Q: The target is a bacterial multi-ubiquitin domain-containing protein, with this sequence: MKQHNDDKCKPNQNVKVLLNGDKVKIKSGTYIVSDLKASLGTPSDYELEIVKDGELIPLSDNDEITICGKEVFISHVKCGGSS

The starting minibinder is: GDDDDDDDDGDIVEELRRQARNARFLRNLRRKLRHSSGRSRRQLRIIIRKMIRFLRKHGFTELVEKLEAILA

The predicted pose of the binder on its target:
């Protein structure tokens, strides 16, 4: 019986998201951001942001985020990194 | 086998189209680019060009022009 839970998607499903304009396949569900970076294939020392309602929201490595598919991410080197 | 087709592109492109129609997204992207420098700025410009490519491929020329204005 479905739960009428409109704010959640089914976890552990193969979904696609956009990272830096590229398609990336990952499992849906709740991630610690450091694990999400690994799943997206972006280096752990890059800045990762999610686009929500036009806001670019920076994600800290110890944050949690739920992935349902169709998310738009931007990742790039952090400003002021070493040379 | 492992050959997933491009049918899912529509969902991802539609989400990018939704964000690119959002004036807040365009302002925030412009601000982010303006506050960036060096390697991060070059990466952001590449990211925006990839978004432009996706939108143009799917016929969203008006949104492409808006993103190109950010790069100018």
């Amino acid at each position: 019986m479905k739960q009428h839970n409109d704010d959640k998607c089914k976890p552990n499903q193969n979904v696609k998201v956009l990272l830096n304009g590229d398609k990336v396949k990952i499992k849906s569900g709740t991630y610690i951001v450091s694990d999400l970076k690994a799943s997206l294939g972006t280096p752990s020392d890059y800045e990762l942001e999610i686009v929500k309602d036009g806001e670019l929201i920076p994600l800290s490595d110890n944050d949690e985020i739920t992935i349902c598919g169709k998310e738009v991410f931007i990742s790039h080197v952090k400003c002021g990194g070493s040379s | 086998g492992d050959d997933d087709d491009d049918d899912d592109d529509g969902d991802i492109v539609e989400e990018l189209r939704r964000q690119a129609r959002n004036a807040r997204f365009l302002r925030n992207l412009r601000r982010k680019l303006r506050h960036s420098s060096g390697r991060s700025r070059r990466q952001l410009r590449i990211i925006i060009r990839k978004m432009i490519r996706f939108l143009r491929k799917h016929g969203f020329t008006e949104l492409v022009e808006k993103l190109e204005a950010i790069l100018a």

A: All structures and binding effects here are computed predictions, not laboratory measurements.

Q: Could swapping the binder's aspartate 4 to tyrosine, arginine 39 to glycine, lysine 50 to arginine and phenylalanine 54 to isoleucine weaken the interaction?

A: Unlikely; predicted binding stays similar, so the starting design stands. Arg50 trades a salt bridge with the target's Asp22 for a backbone hydrogen bond to its Asn20, perhaps an even exchange. Also in helix 3, Gly39 only grazes the target's Val77, and Ile54 loses its Leu18. Tyr4 makes no lasting contact.

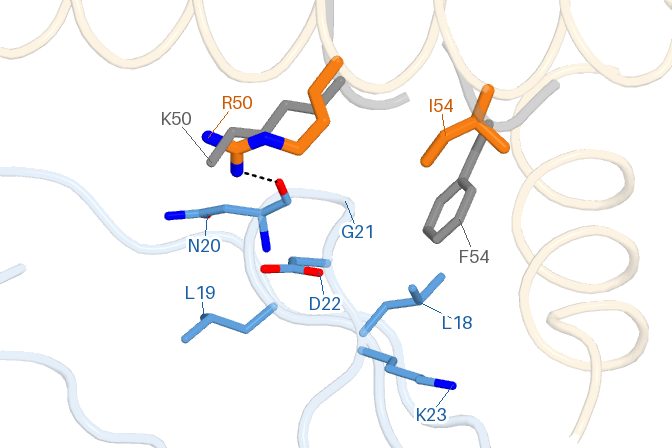
Lysine 50 to arginine and phenylalanine 54 to isoleucine near the target's Leu18, Asn20 and Asp22, with old side chains gray, new ones orange and target residues blue. These views use one predicted model apiece and draw its polar contacts as dashes; the discussion ignores those that don't recur across predictions.

Q: Up, down or flat: how does glutamate 15 to tyrosine with arginine 24 to threonine affect binding?

A: Down, in the prediction, so both are dropped. In helix 2, Arg24 forms a salt bridge with the target's Glu55 and a backbone hydrogen bond to its Asp53; short, neutral threonine makes neither. In helix 1, Tyr15 leaves the target's Lys70 but hydrogen-bonds to its Val51 backbone. Losing arginine's charge and reach is a plausible cause, though neither swap is tested alone.

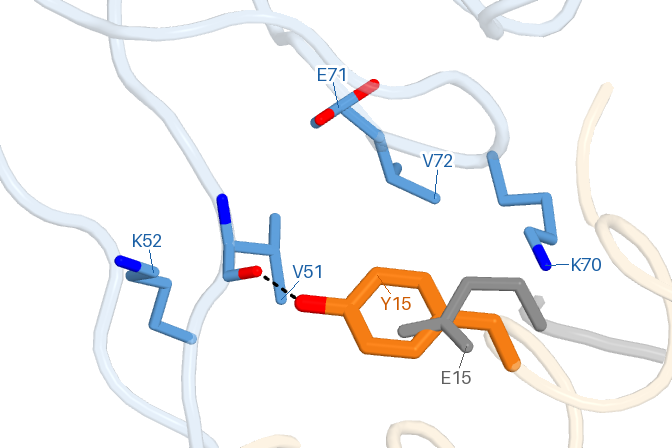
Glutamate 15 to tyrosine beside the target's Val51, Lys70 and Val72.

Q: Can I order aspartate 5 to tryptophan with arginine 39 to methionine without losing binding?

A: Predicted binding holds steady, and neither is kept. Met39 rests against the target's Val77 as arginine does, suggesting this contact needs no charge. Trp5, in the N-terminal tail, only brushes the target's Lys16, which loses its salt bridge with the binder's Asp8.

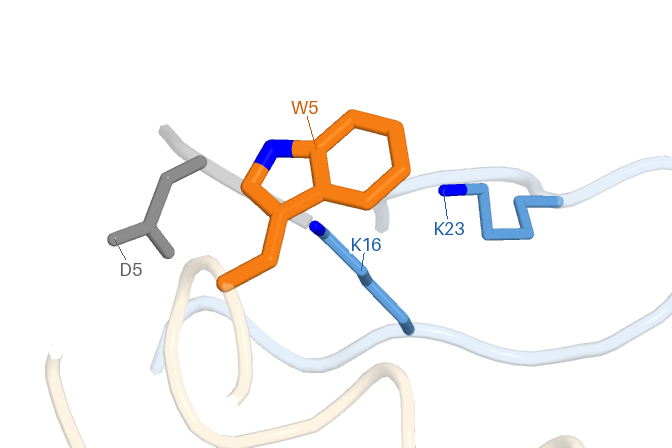
Aspartate 5 to tryptophan near the target's Lys16 and Lys23, with the old binder laid onto the new pose.

Q: Is the variant with isoleucine 12 to alanine and glutamine 19 to glutamate a poorer binder than the best design so far?

A: No, it is predicted to be equivalent, and is set aside. Ile12 in helix 1 covers the target's Lys16, Val17, Leu18 and Lys23, while little alanine reaches only Leu18. Possibly in compensation, the target's Asp53 gains a backbone hydrogen bond from the binder's residue 19 and a salt bridge with its Arg24.

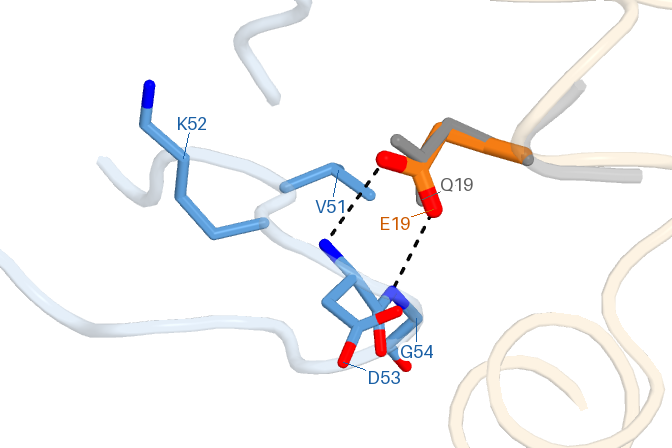
Glutamine 19 to glutamate beside the target's Val51, Asp53 and Gly54.

Q: Could isoleucine 12 to leucine with serine 40 to methionine weaken the interaction?

A: Unlikely; it is predicted to strengthen it, and this becomes the best design so far. Leu12 keeps isoleucine's contacts and adds the target's Lys70. In helix 3, Ser40 touches the target's Val77, whereas the longer Met40 lies against its His76 and Cys79. Both may bury more nonpolar surface, and the credit cannot be divided.

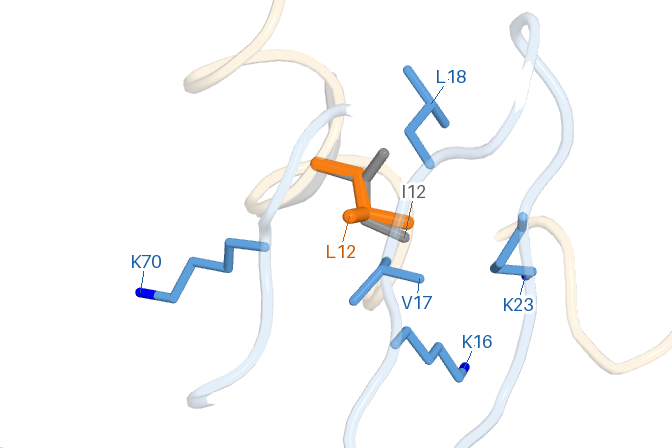
Isoleucine 12 to leucine among the target's Lys16, Leu18, Lys23 and Lys70.

Q: Up, down or flat for aspartate 3 to glycine with arginine 39 to glutamate?

A: Flat, as modelled, so neither is kept. Glu39 gives up arginine's hydrogen bond to the target's Tyr46 but still meets its Val77, so even reversed charge seems tolerated here. Residue 3 has no stable contact either way.

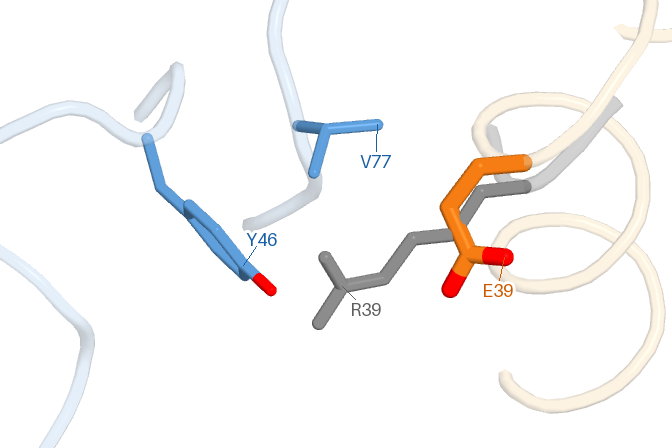
Arginine 39 to glutamate beside the target's Tyr46 and Val77.

Q: Can I order aspartate 9 to glutamate with phenylalanine 54 to leucine without losing binding?

A: Predicted binding improves, and both carry forward. The longer Glu9 in helix 1 keeps the salt bridge with the target's Lys23 and also lies along that residue. Leu54 meets the target's Leu18, as phenylalanine does. Such small contact changes do not clearly explain the gain.

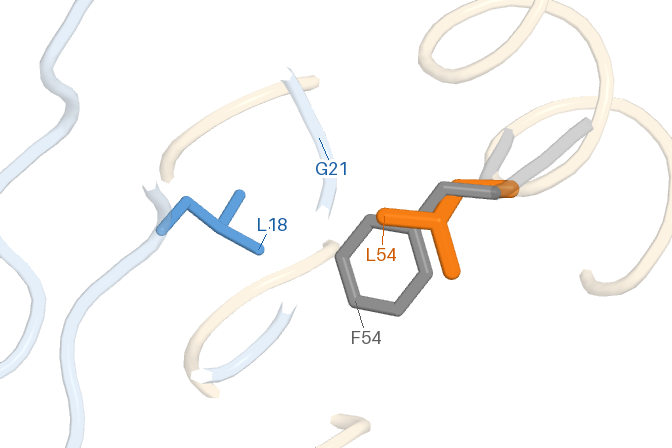
Phenylalanine 54 to leucine beside the target's Leu18 and Gly21.

Q: Does combining glycine 1 to serine, aspartate 2 to alanine, isoleucine 47 to threonine and methionine 51 to phenylalanine give a poorer binder?

A: No, a better one by prediction, and it becomes the best design so far. In helix 3, Thr47 stays against the target's Asn20, and its hydroxyl allows a new hydrogen bond there. Phe51 keeps methionine's contact with the target's Ile74 and extends to its Gly21, where the lack of a side chain may leave room for a ring. Residues 1 and 2 make no lasting contact.

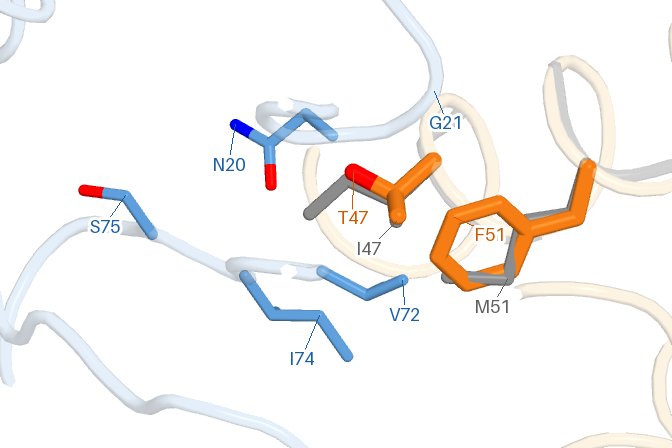
Isoleucine 47 to threonine and methionine 51 to phenylalanine near the target's Asn20, Gly21 and Ile74.

Q: Could aspartate 6 to tryptophan with lysine 50 to leucine weaken the interaction?

A: Unlikely; modelled binding stays similar, and neither is adopted. Leu50 gives up the salt bridge with the target's Asp22 and only skims that area. The bridge seems dispensable, perhaps because water competes for such charges. Trp6 finds no partner.

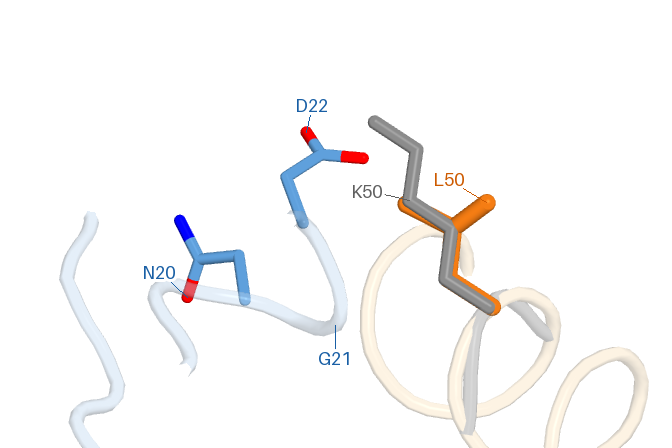
Lysine 50 to leucine near the target's Asn20, Gly21 and Asp22.

Q: Up, down or flat for aspartate 7 to methionine with arginine 39 to lysine?

A: The prediction is flat, so the design is unchanged. Lys39 preserves the contact with the target's Val77, and residue 7 has no steady partner before or after.

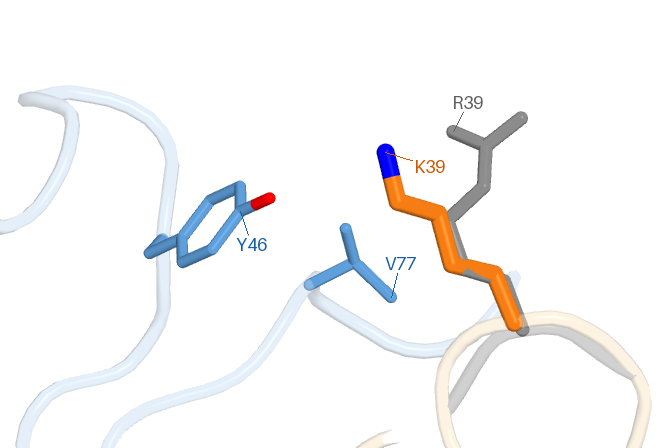
Arginine 39 to lysine beside the target's Tyr46 and Val77.

Q: Can I order aspartate 4 to glutamate, asparagine 22 to arginine, methionine 40 to tryptophan and phenylalanine 51 to serine without losing binding?

A: No, predicted binding drops sharply, and all are discarded. Small, polar Ser51 loses the target's Ile74. Bulky Trp40 meets the target's Val77 instead of its Cys79, and the binder's Lys32 and Gln43 both lose the target's His76. In the loop after helix 1, Arg22 replaces a backbone hydrogen bond to the target's Asp53 with a salt bridge; Glu4 stays unengaged. The damage around the target's Ile74 and His76 is the likeliest cause.

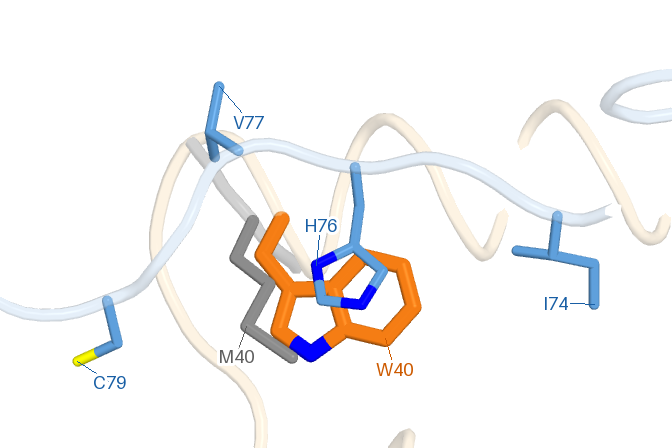
Methionine 40 to tryptophan beside the target's His76, Val77 and Cys79.

Q: Is aspartate 4 to glutamate with glutamate 9 to isoleucine a poorer binder than the best design so far?

A: No, the two are computed to be equivalent, so neither swap stays. Ile9 still leans on the target's Lys23 without the salt bridge, suggesting that charge is optional here. Glu4 again has no partner.

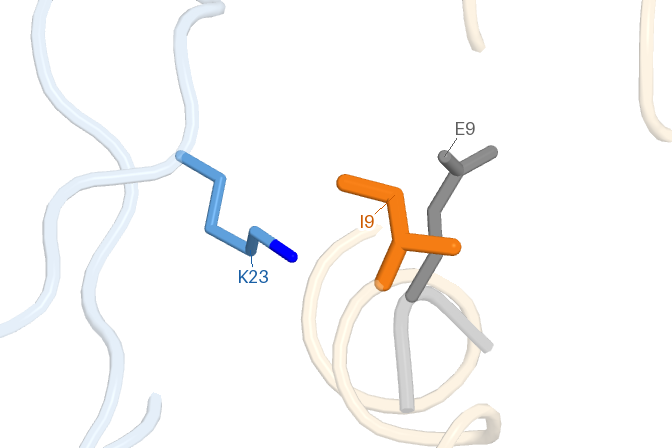
Glutamate 9 to isoleucine beside the target's Lys23.

Q: Could aspartate 4 to glutamine, glutamine 19 to isoleucine, serine 36 to alanine and threonine 47 to isoleucine weaken the interaction?

A: Unlikely; expected binding is similar, and none is kept. Ile19 trades backbone hydrogen bonds to the target's Asp53 and Gly54 for nonpolar contact with its Val72. Ile47 loses the hydrogen bond to the target's Asn20, hinting that Phe51 matters more than Thr47 in their shared gain. Gln4 just grazes the target's Lys16, and Ala36, in a loop, makes no stable contact.

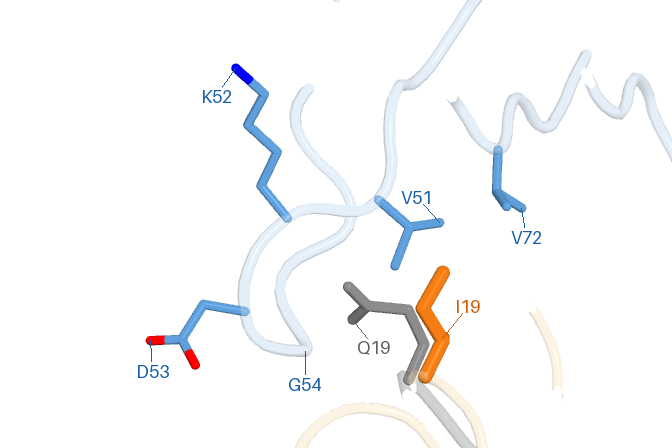
Glutamine 19 to isoleucine near the target's Val51, Asp53, Gly54 and Val72.

Q: Up, down or flat for serine 1 to methionine, leucine 29 to tryptophan, lysine 32 to glutamine and phenylalanine 51 to serine?

A: Far down in the prediction, so none survives. In helix 2, neutral Gln32 keeps the target's Leu56 but loses lysine's salt bridge with its Glu49 and hydrogen bond to its His76. Trp29 meets the target's Gly54, whereas leucine skims its Leu56 and Ile74. Neither Met1 nor Ser51 holds a contact. Both steep falls involve Ser51 and Lys32's lost hold on the target's His76, so either may be responsible.

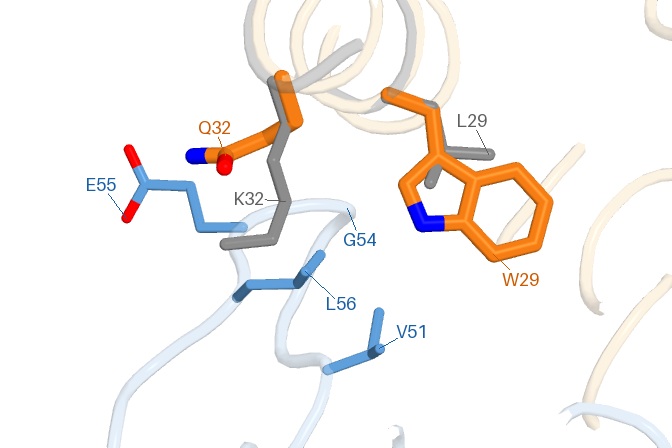
Lysine 32 to glutamine and leucine 29 to tryptophan near the target's Gly54, Glu55 and Leu56, with the old binder laid onto the new pose.

Q: Can I order glutamate 9 to aspartate with glutamine 19 to isoleucine without losing binding?

A: Modelled binding holds steady, and neither is adopted. Asp9 forms salt bridges with the target's Lys16 and Lys23, and Ile19 again exchanges hydrogen bonds for contact with the target's Val72. This tolerance at position 9 hints that Leu54 drives the earlier gain shared with Glu9.

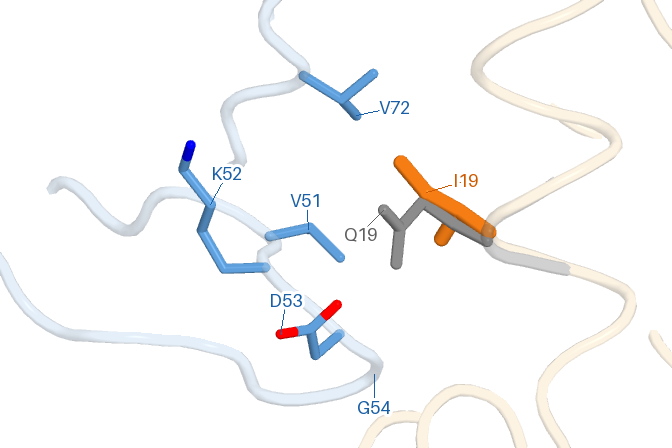
Glutamine 19 to isoleucine beside the target's Val51, Gly54 and Val72.

Q: Is aspartate 3 to glycine with aspartate 7 to alanine a poorer binder?

A: No, it is predicted to be equivalent, and is not kept. Neither tail position engages the target before or after, so their charges seem to contribute little.

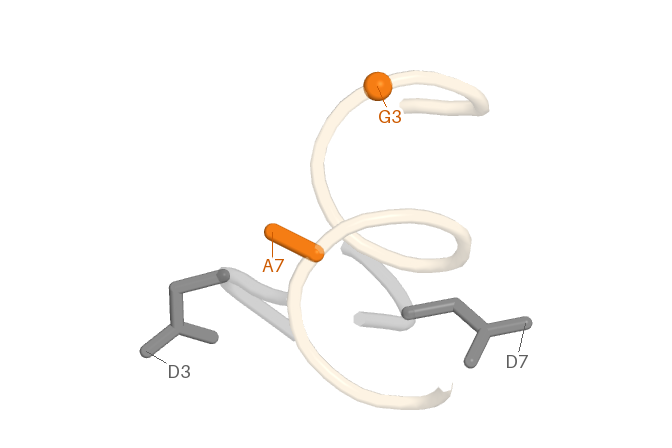
Aspartate 7 to alanine and aspartate 3 to glycine, with the old binder laid onto the new pose and no target residue close enough to draw.

Q: Could glutamine 19 to glutamate, glutamine 43 to isoleucine, lysine 50 to leucine and leucine 54 to methionine weaken the interaction?

A: Yes, it is predicted to weaken it, so all are dropped. In helix 3, Ile43 cannot make glutamine's hydrogen bonds to the target's Tyr46 and Val77 backbone, and the binder's Leu44 loses the target's His76. Met54 keeps the target's Leu18 but not its Gly21. Glu19 retains glutamine's contacts, and Leu50 again loses its salt bridge. Those two are tolerated in earlier steps, so suspicion falls on Ile43 or Met54.

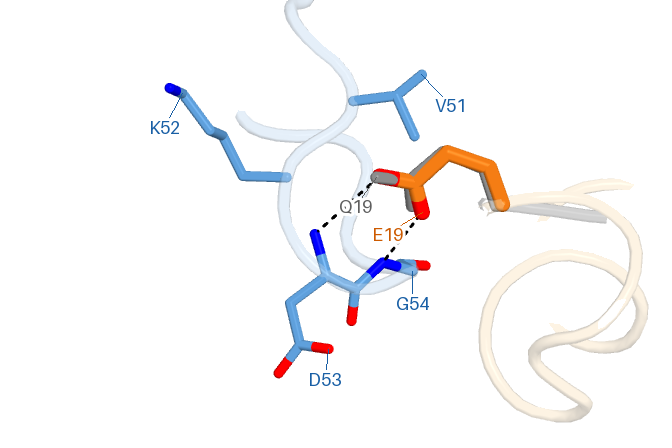
Glutamine 19 to glutamate near the target's Val51, Asp53 and Gly54.

Q: Which design is best overall?

A: The one that adds Ser1, Ala2, Glu9, Leu12, Met40, Thr47, Phe51 and Leu54 to the start. It is predicted to bind far better, with a confidently modelled interface: SADDDDDDEGDLVEELRRQARNARFLRNLRRKLRHSSGRMRRQLRITIRKFIRLLRKHGFTELVEKLEAILA

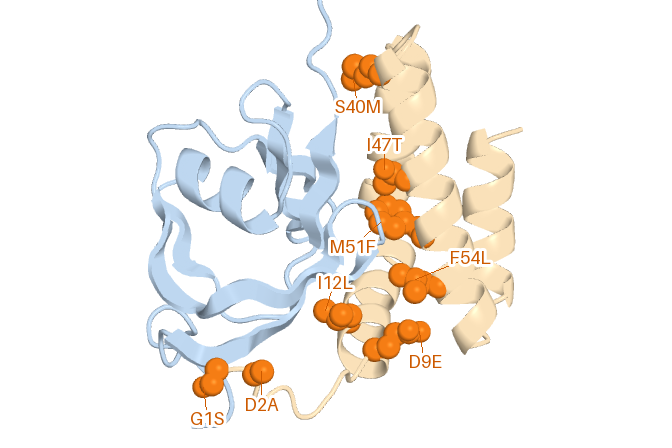
The final complex, with the target pale blue, the binder pale orange and side chains that differ from the start as orange spheres.

Q: What does this target want from a binder?

A: The predictions favor nonpolar side chains on its exposed strands and their edges: leucines at binder positions 12 and 54 against the target's Leu18, phenylalanine at 51 over its Gly21 and Ile74, and methionine at 40 by its His76 and Cys79. The binder's Leu16, Phe25 and Leu44 add to this cover but are never varied.

They also favor long polar side chains nearby: Arg24 for the target's Asp53 and Glu55, Lys32 for its Glu49 and His76, and Gln43 for its Tyr46 and Val77 backbone. The binder's first seven residues and positions 9, 19, 39, 47 and 50 appear more forgiving.

Since every swap comes with others, the warnings are inferences: the predictions argue against a small polar residue at 51, against losing the charge at 24 or 32 or the hydrogen bonds at 43, and against loosening the hold on the target's His76.